# Side-chain changes in a minibinder against an SRPBCC family protein

The binder covers a surface of two parts on its target, an SRPBCC family protein from Actinomycetota. One is a largely hydrophobic helical patch. The other is an adjoining stretch of β-strand that offers backbone hydrogen bonds, aromatic rings and nearby polar side chains.

Target sequence: MPRRSRKSAASPTEVSITIEAPADRLYDIVSDVTKMGRISPECTGGKWLGKAKGPAVDARFKGTNRRGPVFWSTTNRVIEANRGREFSFETQQSGARWRYRFEPASEGGTVVTESHEMFRRRPAVAWVFSTLLLGGAKDHDEEMHAGMRTSLERLKAAAENPAPERRRRFRRSRR

The 66-residue minibinder lays helix 1 along the patch, while helix 2 reaches both the patch and the strands.

Starting binder sequence: SIEEVERLERILAELFSFLKESTDIFLGSEPGSEEAREAANDIEMILQLISSATKMLVEAIKEVMQ

Predicted structure:
């Protein structure tokens, strides 16, 4: 079976996890780029750009990141914003497309799949970035997979153990 | 270490080369175009990486002087 040689269209850059939470809630957490630092291990912040106020196709957002002494910012454009089904965006500086898909799990809860793929030929800046951060490390794919797994585990923790928030409780009290 | 100083100097040289490339693309693009916007965003990230690499180089030099 030569599946490894093909690297199937979405693999080897996919990670999945089952989370005991509604798909809409998981989507709302992931698509809130202003709080993306709670999910992404390197993210220090996010901000919608221009007139964008939230997730919508073609909305743009700036992400800020840090790893050790290195910090960088990215410009991102939302490709899909289908609540409870998919949130995806393209990061300009890396040429990468990031996708979060949400599907019902057979025993309840939601299967969340995070995927990464290259959508354009701009590897030069990404190459310098990798070289600076990793010192020429041999397996960038393995580090990326680990980061993606960490992101999904943090999403699981956030969704299955939510801290109380006043604004959500505020609306409940008005019955 | 001496090796880290040499590595960071090489990385900085490459960053300045990419900065020139992105600047040429920006200046050669129609103002307001997607190409110009992409080049401007790349320039911003490259400058941030230069800042980080410069600070790392200073620290590496200090460590060698210990």

All structures and outcomes here are computed rather than measured, with each effect obtained by comparing predicted interfaces. Each round alters the best design so far, called the reference, and is judged against it. Changes always refer to binder residues.

## The helix 1 flank and the helix 2 face

Round 1. Predicted binding strength for the Leu8→Val variant is lower than for the reference, the starting design. Binder Leu8 only grazes target Leu132, and the variant cannot be placed reliably on the target. So marginal a contact does not explain the decline.

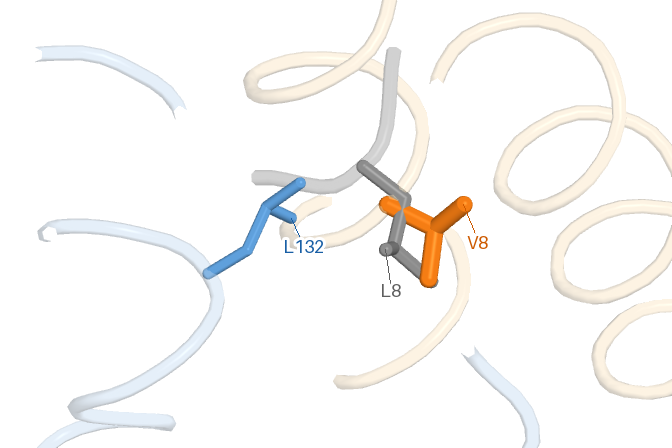
Leu8→Val beside target Leu132, with the old side chain in gray, the new one in orange and the target in blue. The close-ups each come from a single predicted structure, whose polar contacts are dashed; the description keeps to bonds found in a majority of the models.

Round 2. Consider Asn41→Gln: relative to the reference, predicted affinity is lowered. Binder Asn41, on helix 2, rests against target Gln92. The variant's binding mode is uncertain, but glutamine keeps the amide and adds a methylene, so the site may have little room for a larger side chain.

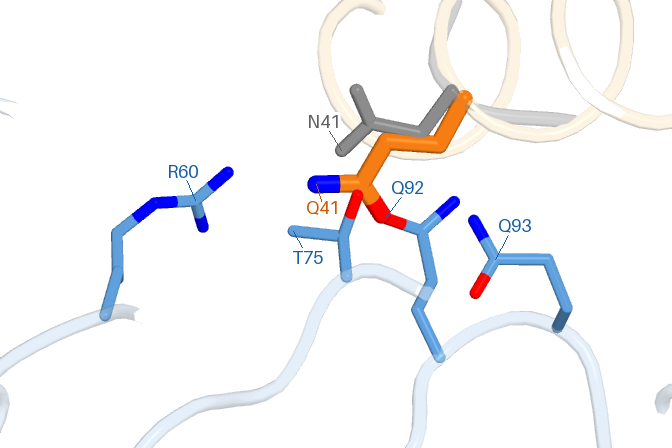
Asn41→Gln, laid onto the earlier design's pose, with target Arg60, Thr75, Gln92 and Gln93.

Round 3. The Gln48→Leu variant's engagement with the target is predicted to fade. Binder Gln48 lies against target Phe71 and hydrogen-bonds to both the backbone and side chain of target Ser73. No dependable complex emerges with leucine, whose side chain can form neither bond, a plausible cause of the loss.

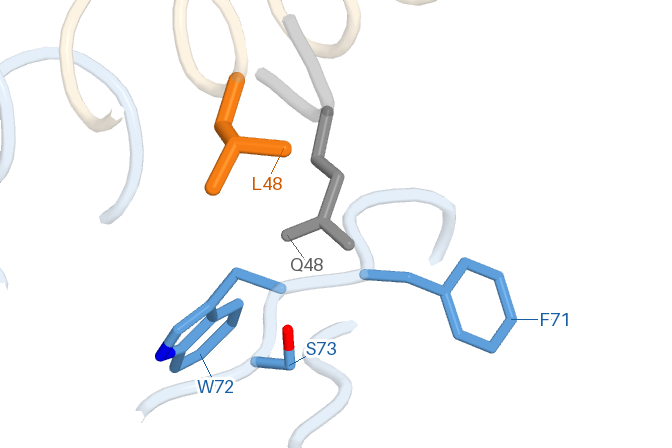
Gln48→Leu with target Phe71, Trp72 and Ser73.

Round 4. For Arg7→Tyr, computed affinity shows a decline from the reference. Binder Arg7, on helix 1, hydrogen-bonds to the backbone of target Thr131 and touches target Gly135. Tyrosine's contacts are unresolved, though a rigid ring is probably a poor substitute for a long, flexible hydrogen-bond donor.

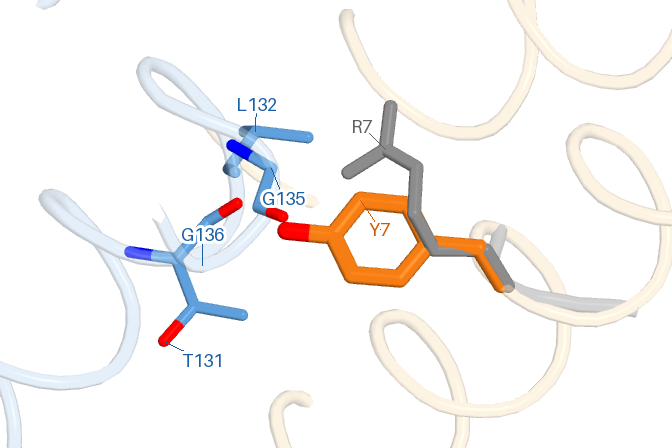
Arg7→Tyr, laid onto the earlier design's pose, with target Thr131, Leu132, Gly135 and Gly136.

Round 5. Within the binder, Ala53→Gly/Met56→Lys greatly decreases predicted affinity. On helix 2, Ala53 brushes target Leu132, while Met56 sits against target Pro69 and Leu132. The variant has no trustworthy placement. Glycine may loosen the helix and lysine may bring charge to a nonpolar spot, but their effects cannot be separated.

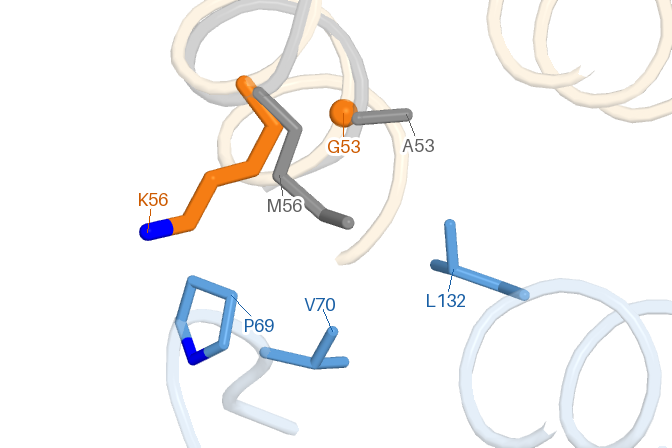
Ala53→Gly/Met56→Lys, laid onto the earlier design's pose, with target Pro69, Val70 and Leu132.

Round 6. Modelled binding strength for Leu15→Tyr/Met45→His is far lower than for the reference. Binder Leu15 meets target Val128, and binder Met45 nestles among target Trp72, Gln93 and Val125. The new geometry is uncertain. Both changes put a partly polar ring in place of a flexible nonpolar chain, and either could be responsible.

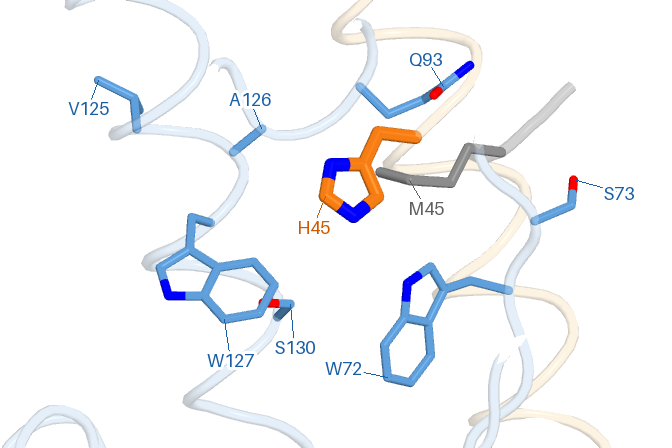
Met45→His with nearby target residues, including Trp72, Ser73, Gln93 and Val125.

Round 7. Consider Gln48→Ile: expected affinity falls below that of the reference. Like leucine, isoleucine yields no reliable complex and lacks the amide that bonds to target Ser73. Together, the two variants suggest that hydrophobic contact near target Phe71 cannot replace those bonds.

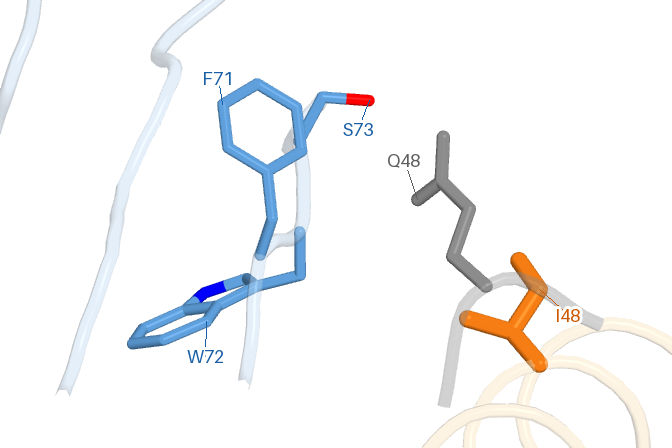
Gln48→Ile with target Phe71, Trp72 and Ser73.

Round 8. The Met56→Val variant's engagement with the target is expected to weaken. Its position on the target is poorly defined. Valine is nonpolar but short, so it may not span target Pro69 and Leu132 as methionine does.

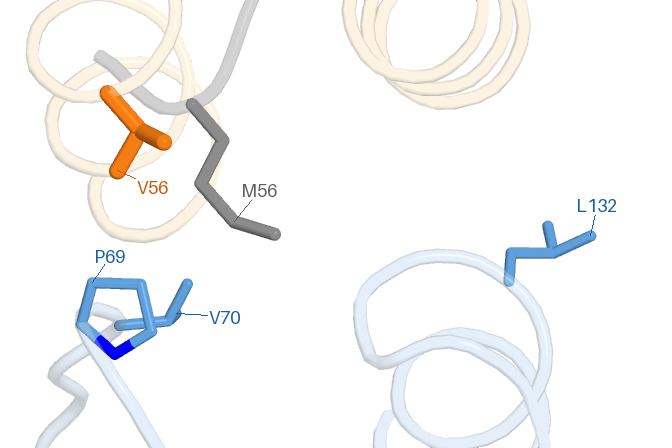
Met56→Val with target Pro69, Val70 and Leu132.

Round 9. For Glu44→Asn, the affinity prediction is a decline from the reference. Binder Glu44 forms a salt bridge with Lys62 on a target strand. The variant's contacts cannot be assigned, but a shorter, neutral side chain presumably forfeits that attraction.

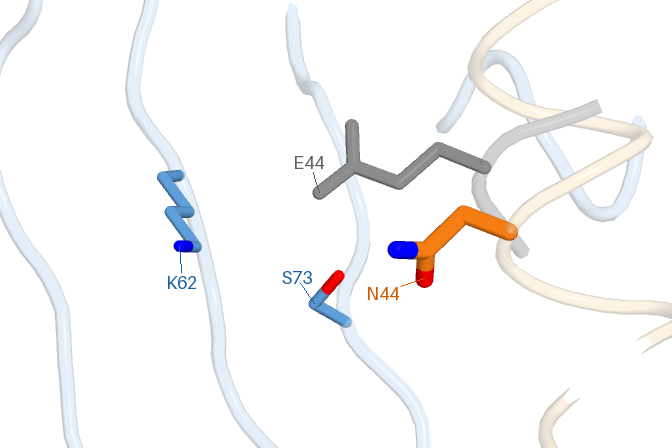
Glu44→Asn with target Lys62 and Ser73.

Round 10. The Asn41→His change decreases the binder's predicted affinity. Asparagine's contact with target Gln92 gives way to an uncertain arrangement, as it does with glutamine. Both replacements are larger, which fits a preference for a compact residue. The starting design remains the reference.

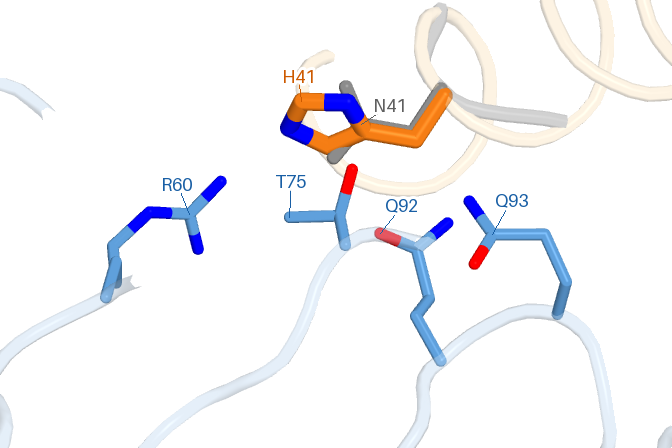
Asn41→His, laid onto the earlier design's pose, with target Arg60, Thr75, Gln92 and Gln93.

## Helix 1 along the helical patch

Round 11. Predicted binding strength for the Phe18→Leu variant is far higher than for the reference. Binder Phe18 contacts target Ala124 and Val128, and leucine keeps both while adding Val125. On helix 2, Met45 gains packing against target Phe129, and Gln48 against target Ser73. The smaller aliphatic side chain may let both helices settle more comfortably. This variant becomes the reference.

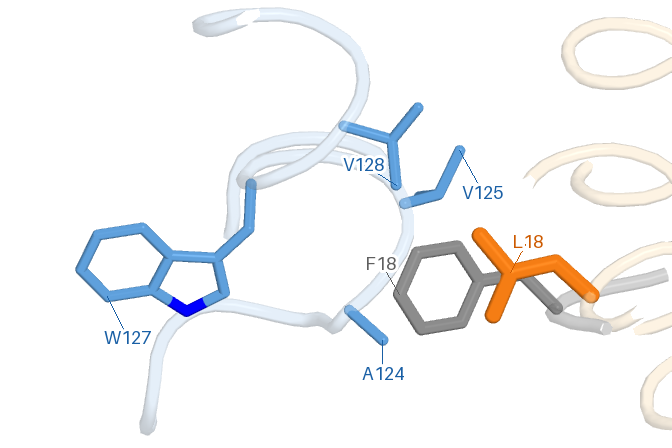
Phe18→Leu with target Ala124, Val125, Trp127 and Val128.

Round 12. Consider Glu14→Val: relative to the reference, computed affinity is greatly raised. Binder Glu14 lies against target Val128, whereas valine reaches both Trp127 and Val128. Replacing a carboxylate with a nonpolar group probably suits this greasy surface.

Elsewhere, binder Arg7 gains packing with target Thr131, binder Ile11 meets target Trp127, and a backbone hydrogen bond links binder Asn41 to target Gln93. Binder Leu18, Gln48 and Leu49 give up packing with target Val125, Ser73 and Leu132, respectively. Val14 joins Leu18 in the reference.

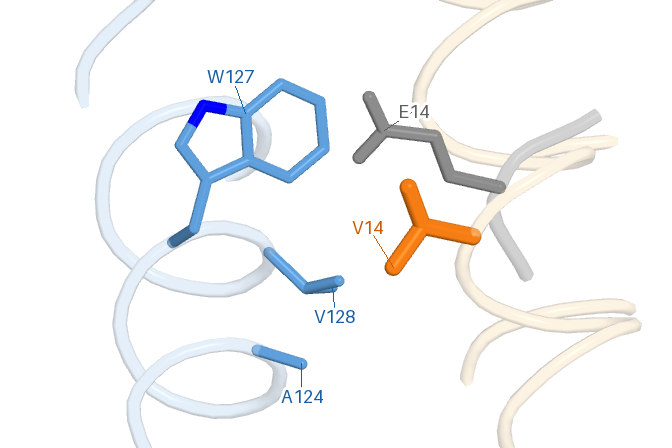
Glu14→Val with target Ala124, Trp127 and Val128.

Round 13. The Arg10→Lys variant's engagement with the target is predicted to remain steady. Both side chains are positively charged and only skim target Trp127, so little at the interface differs. The reference keeps Arg10.

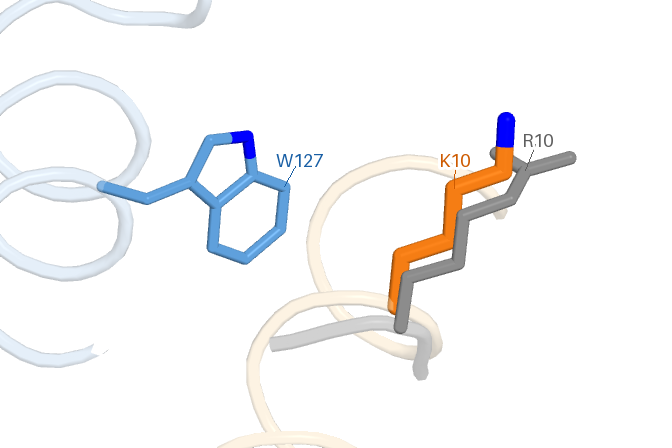
Arg10→Lys with target Trp127.

Round 14. For Leu18→Ile, modelled affinity shows no clear departure from the reference. Leucine here contacts target Ala124, and isoleucine adds Val125. Binder Asn41 gains a hydrogen bond to target Thr75, while binder Arg7 loses touch with target Gly135. Either aliphatic isomer appears to fit, and Leu18 is retained.

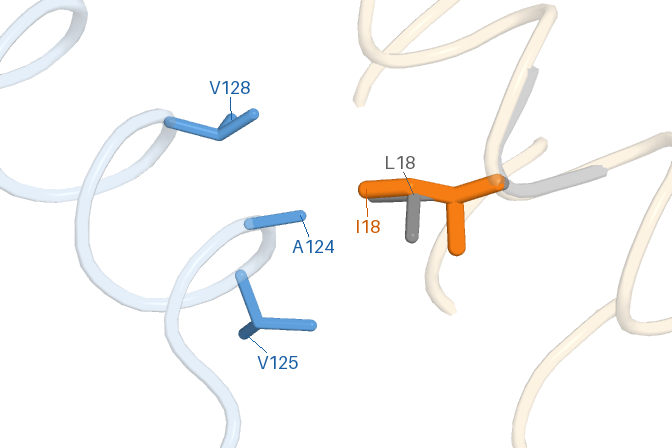
Leu18→Ile with target Ala124, Val125 and Val128.

Round 15. Within the binder, Leu8→Ile leaves predicted affinity about the same. Leucine's glancing contact with target Leu132 disappears, and isoleucine makes no persistent contact of its own. The earlier decline with valine may therefore reflect its smaller size or the different reference. Leu8 stays.

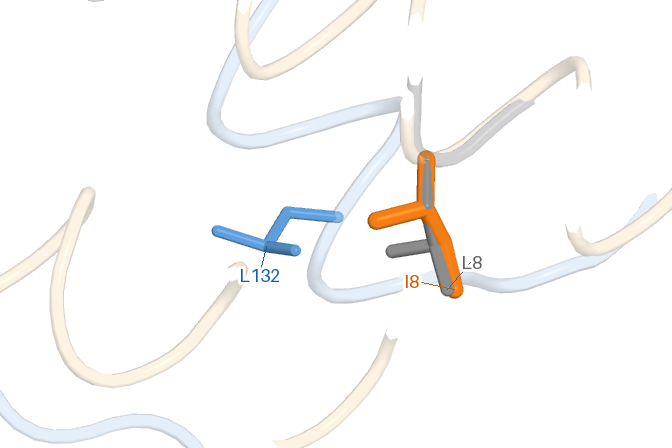
Leu8→Ile with target Leu132.

Round 16. Computed binding strength for the Leu18→Phe variant is far lower than for the reference. The ring touches target Val125 and Val128 as well as Ala124, but the backbone hydrogen bond between binder Asn41 and target Gln93 is lost. As round 11 also suggests, aromatic bulk here may disturb the seating of helix 2 despite ample local contact.

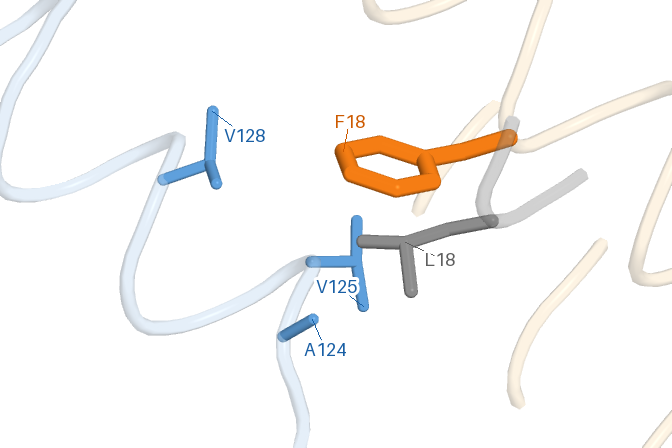
Leu18→Phe with target Ala124, Val125 and Val128.

## The helical patch and the target's arginines

Round 17. Consider Leu15→Phe/Glu34→Asp: predicted affinity drops far below that of the reference. Binder Phe15 keeps leucine's contact with target Val128 and adds Leu133. Binder Glu34 forms a salt bridge with target Arg60, whereas the shorter aspartate makes no lasting contact. Binder Arg7 also loses packing with target Thr131, and binder Ile11 and Val14 with target Trp127. The ring may displace helix 1, but the missing salt bridge could matter as much. Neither change is kept.

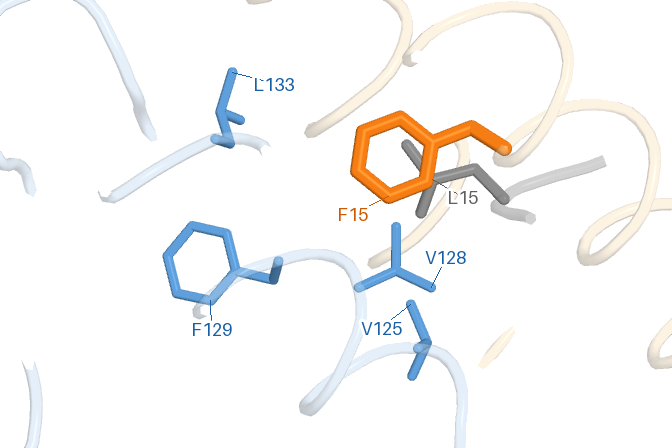
Leu15→Phe with target Val125, Val128, Phe129 and Leu133.

Round 18. The Ile11→Val/Ile46→Tyr variant's engagement with the target is predicted to strengthen. Binder Val11 preserves isoleucine's contacts with target Trp127, Thr131 and Leu132. On helix 2, Ile46 has no consistent target partner, while tyrosine hydrogen-bonds to target Arg122 and leans on Val125. These new contacts offer a plausible explanation, although neither change is tested alone. Both are carried forward.

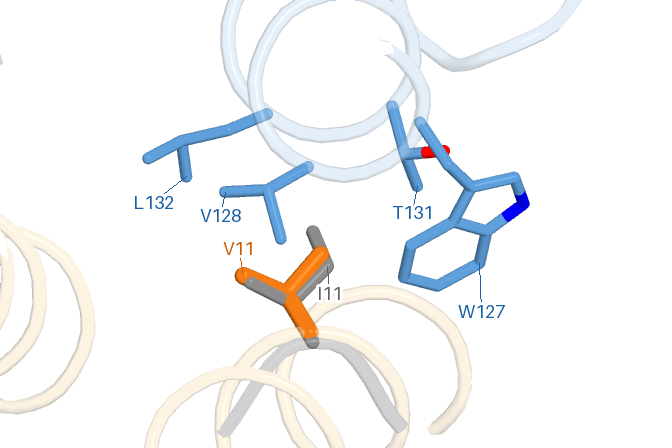
Ile11→Val with target Trp127, Val128, Thr131 and Leu132.

## The whole interface

The best design overall carries Ile11→Val/Glu14→Val/Phe18→Leu/Ile46→Tyr. It is predicted to bind far better than the starting design, and its interface is modelled with confidence.

Final binder sequence: SIEEVERLERVLAVLFSLLKESTDIFLGSEPGSEEAREAANDIEMYLQLISSATKMLVEAIKEVMQ

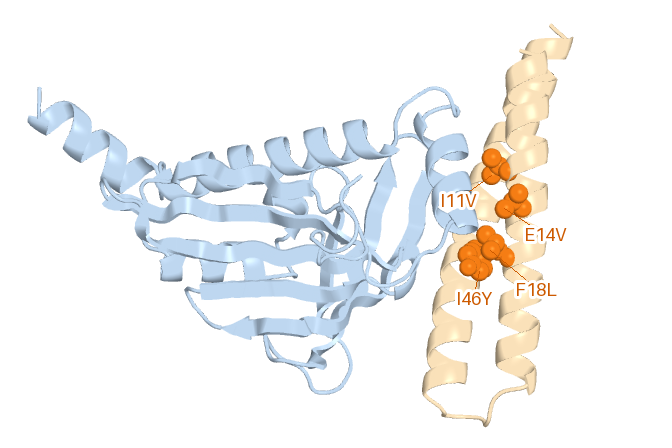
The final complex, with the target in pale blue, the binder in pale orange and the side chains that differ from the start as orange spheres.

On helix 1, the predictions favor modestly sized aliphatic side chains facing the target patch from Ala124 to Leu132: valine or isoleucine at 11, valine at 14, leucine at 15, and leucine or isoleucine at 18. Binder Arg7 completes this row by bonding to the backbone of target Thr131. Peripheral positions 8 and 10 tolerate isoleucine and lysine, respectively.

On helix 2, they favor polar residues matched to specific partners: compact Asn41 by target Gln92 and Gln93, acidic Glu44 opposite target Lys62, and Gln48 bonded to target Ser73. Binder Met45, Leu49 and Met56 supply nonpolar packing. Binder Tyr46, favored together with Val11, joins binder Asp42 in engaging target Arg122.

The predictions argue against phenylalanine at binder position 18, glutamate at 14, tyrosine at 7, valine at 8 or 56, larger residues at 41, loss of the acid at 44 and aliphatic residues at 48. Aromatic rings at 15, aspartate at 34, histidine at 45, glycine at 53 and lysine at 56 also warrant caution, though the evidence against them comes only from paired changes.